Tuning a minibinder against ApaG

The binder covers an edge of a beta sheet on ApaG, a protein from Gammaproteobacteria, along with nearby strands and a polar loop. Its third strand pairs with the sheet edge, and its helix lies against the loop. All structures and effects described here come from computational prediction, so real binding may differ.

Target sequence: MSDRLPPLQIQVDSEYVEAQSEPQTDHYLFKYTVLMENRSEQFLTLTHRHWKITDGHGKTSEVSGEGVVGQTPKLAPGEIFQYSSSVALSTPIGSMQGFYTLLSDDGQVLQSPIARFRLLNPRSLH

Starting binder, 73 residues: MIEYEQKEIIIPEIEADNFDELYKKHREIWRELKKKYPGLTIMSVEWFGAEKNGKTIAVGKDIVFFVLEPVKQ

Predicted structure:
């Protein structure tokens, strides 16, 4: 049976970066911070990232690649890794979701999902 | 329902000493892309730095922009 608990526990916080956004050119900038904890009994190497980004009009873009921010972190059991990145949309609201691909010390290829989180400029909702 | 395909535009080897400088460069390129691709959706993902245990370990490199072009029939 498939494991219902992913090997990484992932939390994402996002924030609208008003000072660096430019709504007159539809430039809405968000910073997101990913915190991940290795909840498994094995060393896990994050090898690939996979994102689906959706804007306020339902248009999507997909990103896949090696590592995160130029790193392929290897996490001991219980170890925490955190990174921040940015996303810019042409709309003041959107979302992101995806997964990481991991390699364990015993050679298993695993995936940890990244639950959908919102990207939102609170002033555009009001 | 209109289908779109993404076009990647890579701006290589951007270096910045901090996030504010990186954001300024990103904003300048965004303005130029809005002029070049008027009316098209633009996105950009994953530029700048990473931290491990509170320490910055990477800042910038390539900035990738995505332009969503309608699929032609």
């Amino acid at each position: 049976m498939s494991d219902r608990l992913p090997p990484l526990q992932i939390q994402v916080d996002s924030e609208y970066v008003e000072a660096q956004s430019e709504p007159q050119t539809d430039h809405y900038l968000f910073k997101y911070t990913v915190l991940m904890e290795n909840r498994s009994e094995q060393f896990l190497t994050l090898t690939h990232r996979h994102w689906k980004i959706t804007d306020g009009h339902g248009k999507t873009s997909e990103v896949s690649g090696e590592g995160v921010v130029g790193q392929t972190p290897k996490l001991a059991p219980g170890e925490i890794f955190q990174y921040s990145s940015s996303v810019a949309l042409s709309t003041p609201i959107g979302s992101m979701q995806g997964f990481y691909t991991l390699l364990s010390d015993d050679g298993q290829v695993l995936q940890s999902p990244i639950a959908r989180f919102r990207l939102l400029n609170p002033r555009s909702l009001h | 329902m209109i289908e779109y395909e993404q076009k990647e535009i890579i701006i290589p080897e951007i270096e910045a000493d901090n996030f504010d400088e990186l954001y300024k460069k990103h904003r300048e390129i965004w303005r130029e892309l809005k002029k070049k691709y008027p009316g098209l959706t633009i996105m950009s993902v994953e530029w700048f730095g990473a931290e491990k245990n509170g320490k910055t370990i990477a800042v910038g490199k390539d900035i990738v922009f995505f332009v969503l072009e309608p699929v032609k029939q």

Each trial mutates the binder and is compared with the baseline, meaning the best design so far.

Trial 1, F19E+I42A, raises predicted affinity and becomes the baseline. On the helix, Phe19 has no steady partner, whereas Glu19 forms a salt bridge with target Lys31. On strand 3, Ala42 loses the backbone hydrogen bonds Ile42 makes to target Ser90. The binder shifts, pairing its Thr41 and Met43 with target Ser90 and Ala88. The new charge pair, the altered strand register or both could account for the gain.

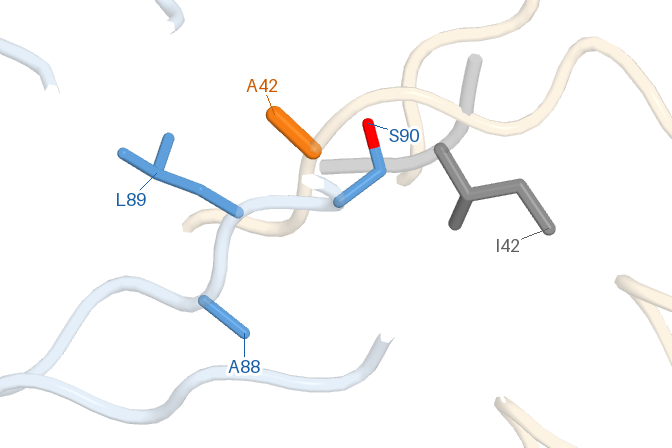
I42A beside target Ala88, Leu89 and Ser90, with the old side chain gray, the new one orange and target residues blue. Dashes in these pictures mark polar contacts in a single prediction; a bond that most other predictions lack is treated as absent in the text.

With W47H, trial 2 is predicted to bind more tightly, and the mutation is kept. Trp47 on strand 3 rests against target Lys31 and Ser85, while His47 hydrogen bonds to that serine through its backbone. A smaller polar ring may let the strand settle closer to this serine-rich edge.

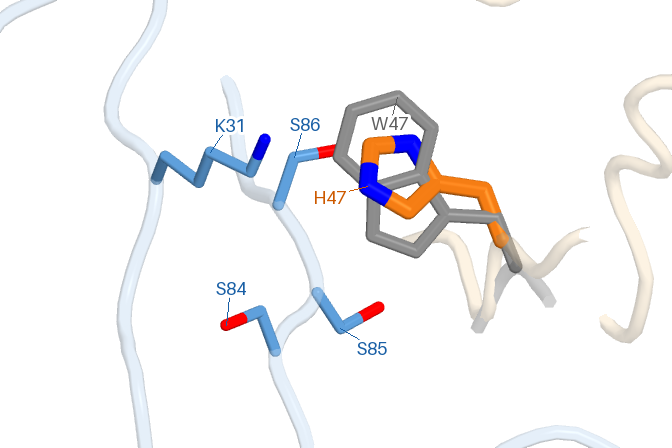
W47H with target Lys31 and Ser84 to Ser86.

Trial 3 brings Y23L+L68E, and predicted affinity is higher, so both join the baseline. Leu23 on the helix covers target Gln20 and Leu29, as the tyrosine does. On strand 5, Leu68 only leans on target Lys59, but Glu68 adds a salt bridge. That is a plausible source of the gain, though neither mutation is tested alone.

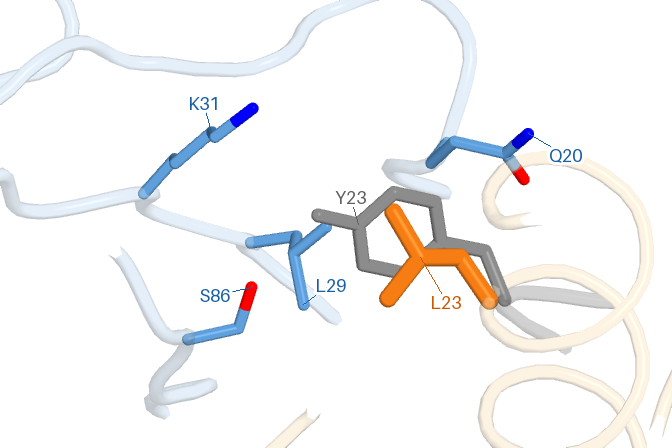
Y23L near target Gln20 and Leu29.

For trial 4, R27L+L40K, predicted affinity is much lower and the baseline stands. Arg27 on the helix hydrogen bonds to target Gln20 and the backbone of target Ala19. Leucine still touches target Glu22 and His27 but cannot supply those bonds. In a binder loop, Lys40 gives up only a glancing contact with target Ser90, making the arginine the likelier loss.

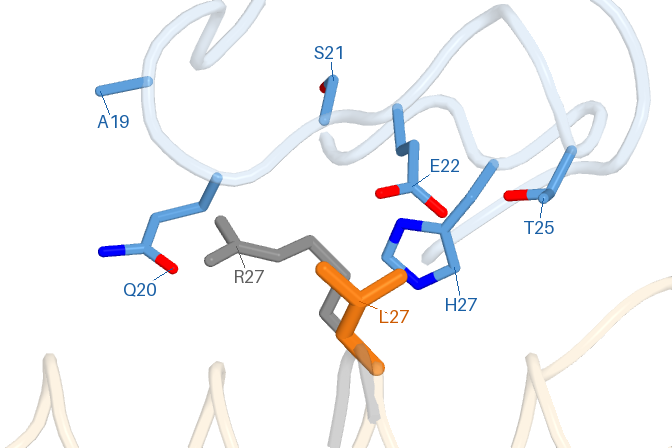
R27L among target Ala19, Gln20, Glu22 and His27.

Trial 5, W30Q+R31I, is predicted to bind far more weakly and is dropped. Trp30 on the helix hydrogen bonds to the backbone of target Thr25 and spans target Asp26, His27 and Ala88 to Ser90. Of these contacts, Gln30 retains only the histidine. Ile31 also loses the salt bridge from Arg31 to target Glu22, and the binder shifts. Both losses may contribute.

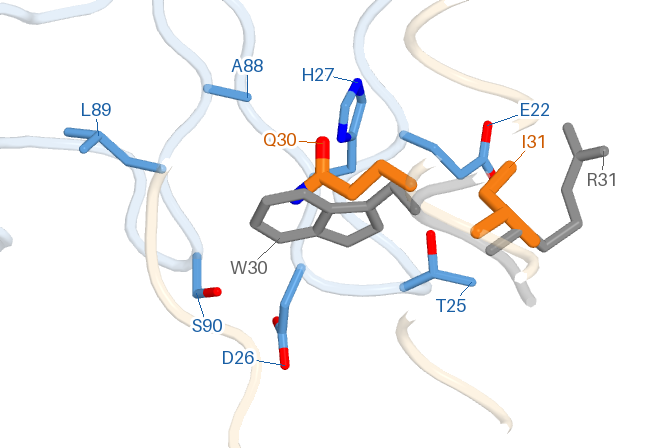
W30Q+R31I with target Glu22, Thr25 to His27 and Ala88 to Ser90.

In trial 6, A42S lowers predicted affinity sharply and is rejected. Ala42 brushes target Ser61, Ala88 and Leu89, while Ser42 hydrogen bonds to the first of them. Perhaps that bond does not repay the cost of stripping water from a hydroxyl in a partly nonpolar spot.

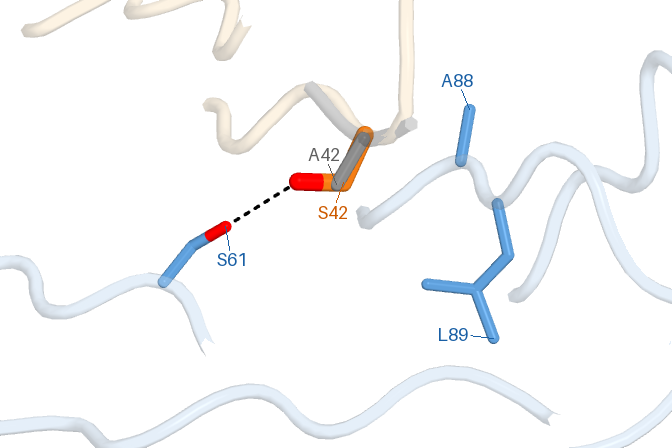
A42S beside target Ser61, Ala88 and Leu89.

Trial 7, K34L+S44A, leaves predicted affinity about the same and is not adopted. On the helix, the salt bridge from Lys34 to target Asp26 gives way to leucine packing against target Thr25. On strand 3, both Ser44 and Ala44 merely graze target Ile53, Val63 and Ser86. Neither the charge nor the hydroxyl seems essential.

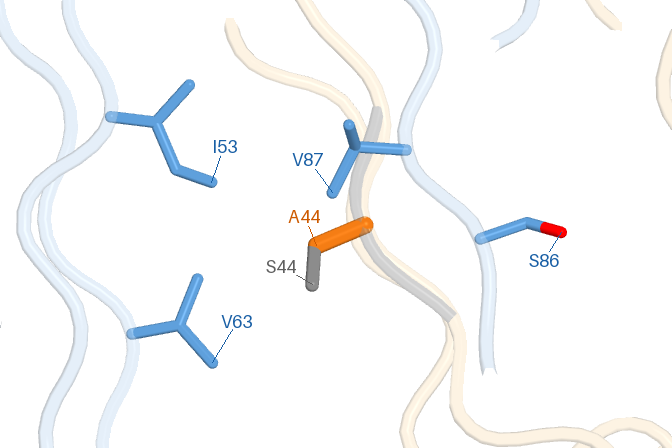
S44A facing target Ile53, Val63, Ser86 and Val87.

Trial 8 pairs E28D+A42S and is predicted to bind more weakly, so neither is kept. Helix position 28 has no steady target contact with either acid, and Ser42 again bonds to target Ser61. Given trial 6, the serine is the probable cause, although the contacts do not explain the smaller penalty here.

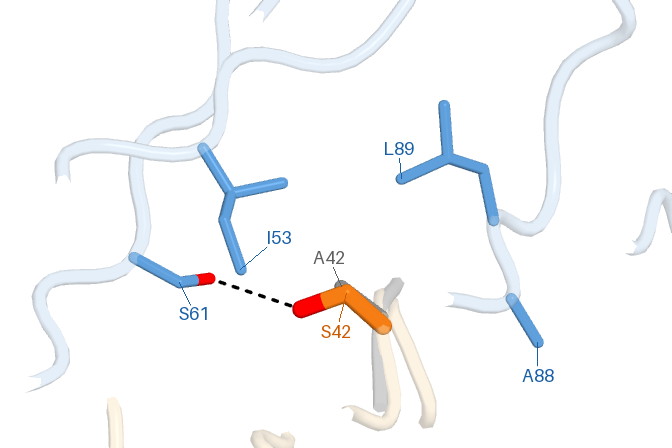
A42S with target Ile53, Ser61, Ala88 and Leu89.

Predicted affinity is essentially unchanged by Q6M+E46D in trial 9, and the baseline stays. On strand 1, Met6 loses the glutamine's hydrogen bonds to target Thr60 and Ser61. On strand 3, Asp46 preserves the glutamate's salt bridge to target Arg49 and its bond to the backbone of target Val69, adding another to target Gly70. Either acid appears to fit, unless a gain and a loss are cancelling.

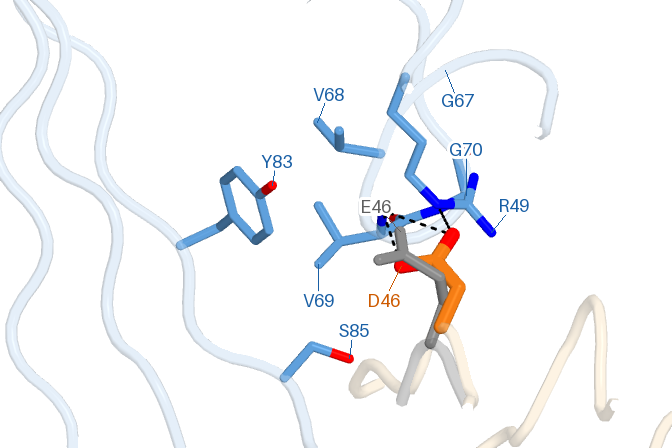
E46D near target Arg49 and Gly67 to Gly70.

Trial 10, S44E, gives lower predicted affinity and is discarded. Where serine makes only light contact, Glu44 presses against target Ile53 and Val63 and hydrogen bonds to target Tyr32. Burying a charge among hydrophobic side chains probably costs more than these contacts return.

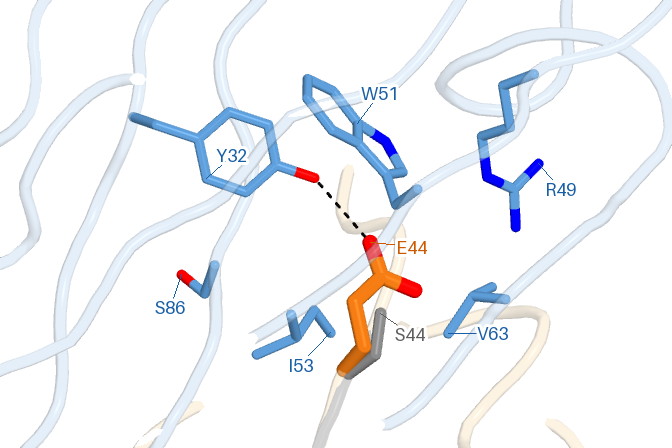
S44E among target Tyr32, Trp51, Ile53 and Val63.

With W30Y+H47I, trial 11 is predicted to bind much more weakly and is set aside. Tyr30 still holds target Thr25 to His27 but lacks the tryptophan's reach to target Ala88 through Ser90. Ile47 only skims the sheet edge, where the baseline's His47 hydrogen bonds to target Ser85 and Ser86. The two effects cannot be separated.

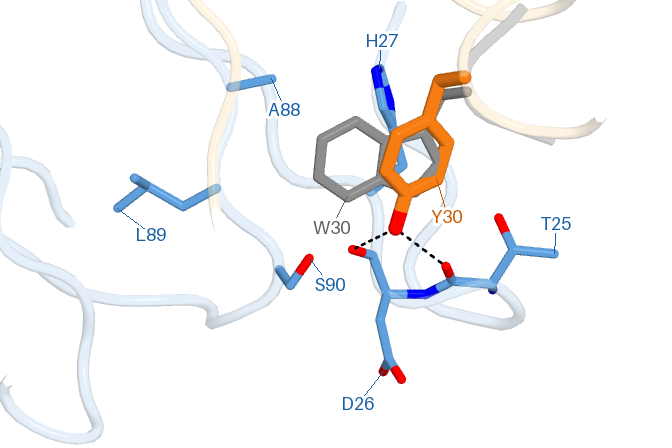
W30Y with target Thr25 to His27 and Ala88 to Ser90.

Trial 12 makes M43L+H47E, and predicted affinity is far lower, leaving the baseline in place. On strand 3, Leu43 maintains backbone pairing with target Ala88 but loses the methionine's packing there. Glu47 touches target Ser84 and Ser85 without the histidine's hydrogen bonds. Either change could loosen the paired strands.

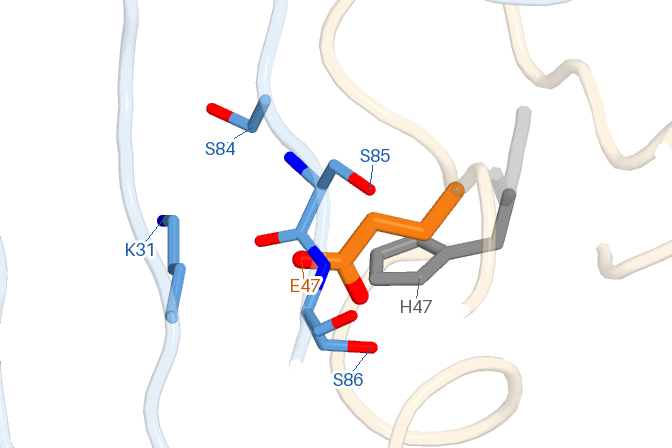
H47E beside target Lys31 and Ser84 to Ser86.

W30T, in trial 13, greatly lowers predicted affinity and is not kept. Of the tryptophan's partners, Thr30 reaches only target His27, and binder Lys34 swaps its salt bridge for bonds to the target backbone. This single mutation isolates the value of Trp30, whose broad ring probably matters because it joins the target's loop and sheet edge.

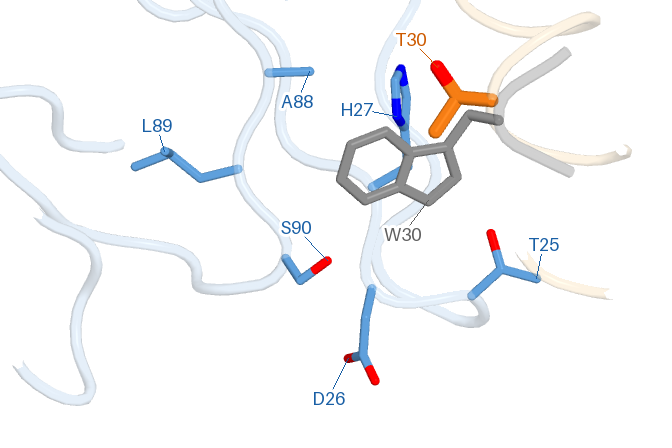
W30T near target Thr25 to His27 and Ala88 to Ser90.

Trial 14, Y37N+H47W, is predicted to bind more weakly and is dropped. Binder loop position 37 has no steady target partner before or after. Trp47 adds packing against target Lys31 and Ser84 and still bonds to target Ser86, but lacks the histidine's other hydrogen bonds. The result agrees with trial 2.

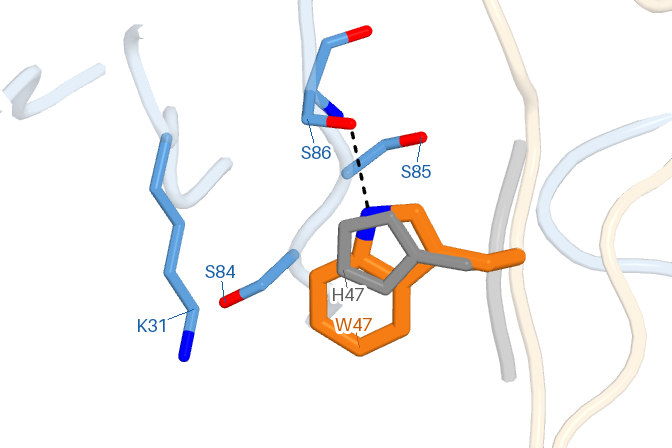
H47W with target Lys31 and Ser84 to Ser86.

In trial 15, D17K makes no appreciable difference to predicted affinity, so the baseline keeps Asp17. Neither side chain engages the target from this loop, which probably explains why reversing the charge is tolerated.

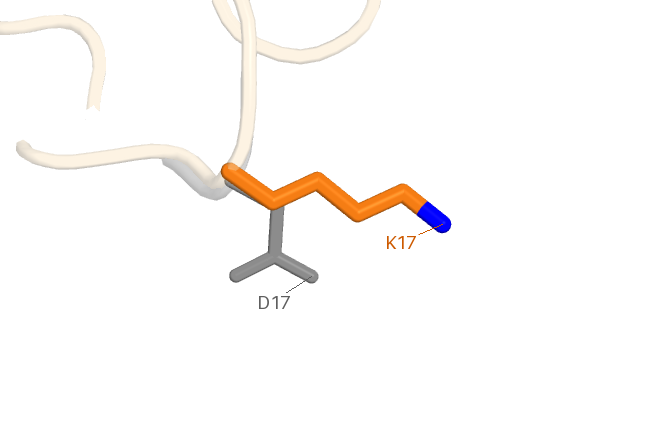
D17K, with no target residue close enough to draw.

Predicted affinity is lower for trial 16, H47W+E68D, and both are left out. Asp68 retains the salt bridge to target Lys59. Trp47 bonds to target Ser85 and Ser86, yet binder Val45 loses its backbone pairing with the latter. The bulky ring is again the suspect, though the shorter acid may contribute.

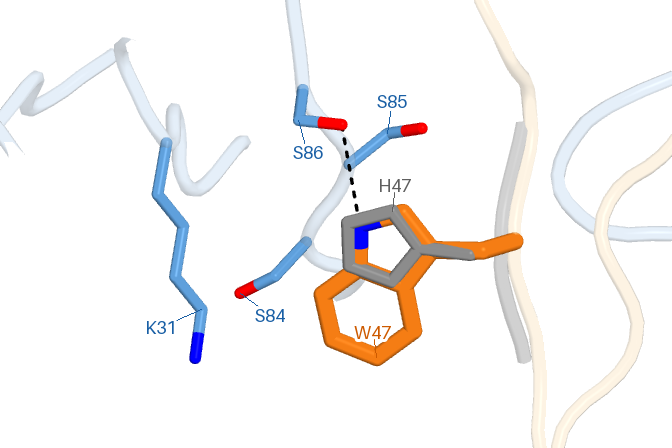
H47W alongside target Lys31 and Ser84 to Ser86.

Trial 17, K34L+H47T, is predicted to bind about as tightly as the baseline, which stays. Leu34 again trades the salt bridge for contact with target Thr25. Thr47 keeps the backbone bond to target Ser85 but not the histidine's bonds to target Ser86. Modest size and neutral polarity may therefore matter more here than those particular bonds.

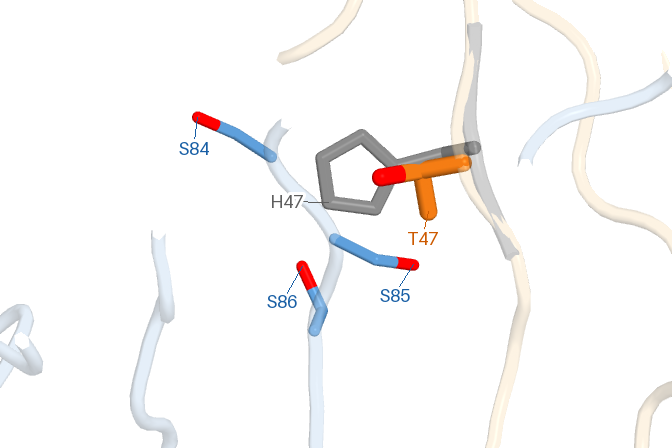
H47T beside target Ser84, Ser85 and Ser86.

The best design overall comes from trial 3 and carries F19E+Y23L+I42A+W47H+L68E. Its predicted affinity is far higher than the starting binder's, and its interface is modelled with confidence.

Final binder: MIEYEQKEIIIPEIEADNEDELLKKHREIWRELKKKYPGLTAMSVEHFGAEKNGKTIAVGKDIVFFVEEPVKQ

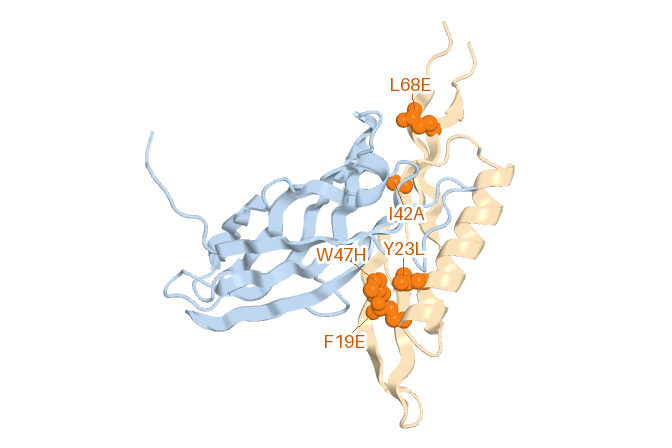
The final complex, with the target pale blue, the binder pale orange and the side chains changed by F19E+Y23L+I42A+W47H+L68E as orange spheres.

The predictions favor a binder strand whose positions 41, 43 and 45 pair with target Ser90, Ala88 and Ser86, beside a helix that grips the target loop with Trp30 and probably Arg27. Along that strand they prefer alanine at 42, a small uncharged residue at 44, and histidine at 47, where threonine also seems acceptable. Binder acids at 19, 46 and 68 complement target Lys31, Arg49 and Lys59, while the salt bridge from binder Lys34 looks dispensable.

They argue against shrinking binder Trp30 or placing serine at 42, glutamate at 44 or tryptophan at 47. Leucine at 27 and isoleucine or glutamate at 47 also look unfavorable, though that evidence comes only from paired mutations.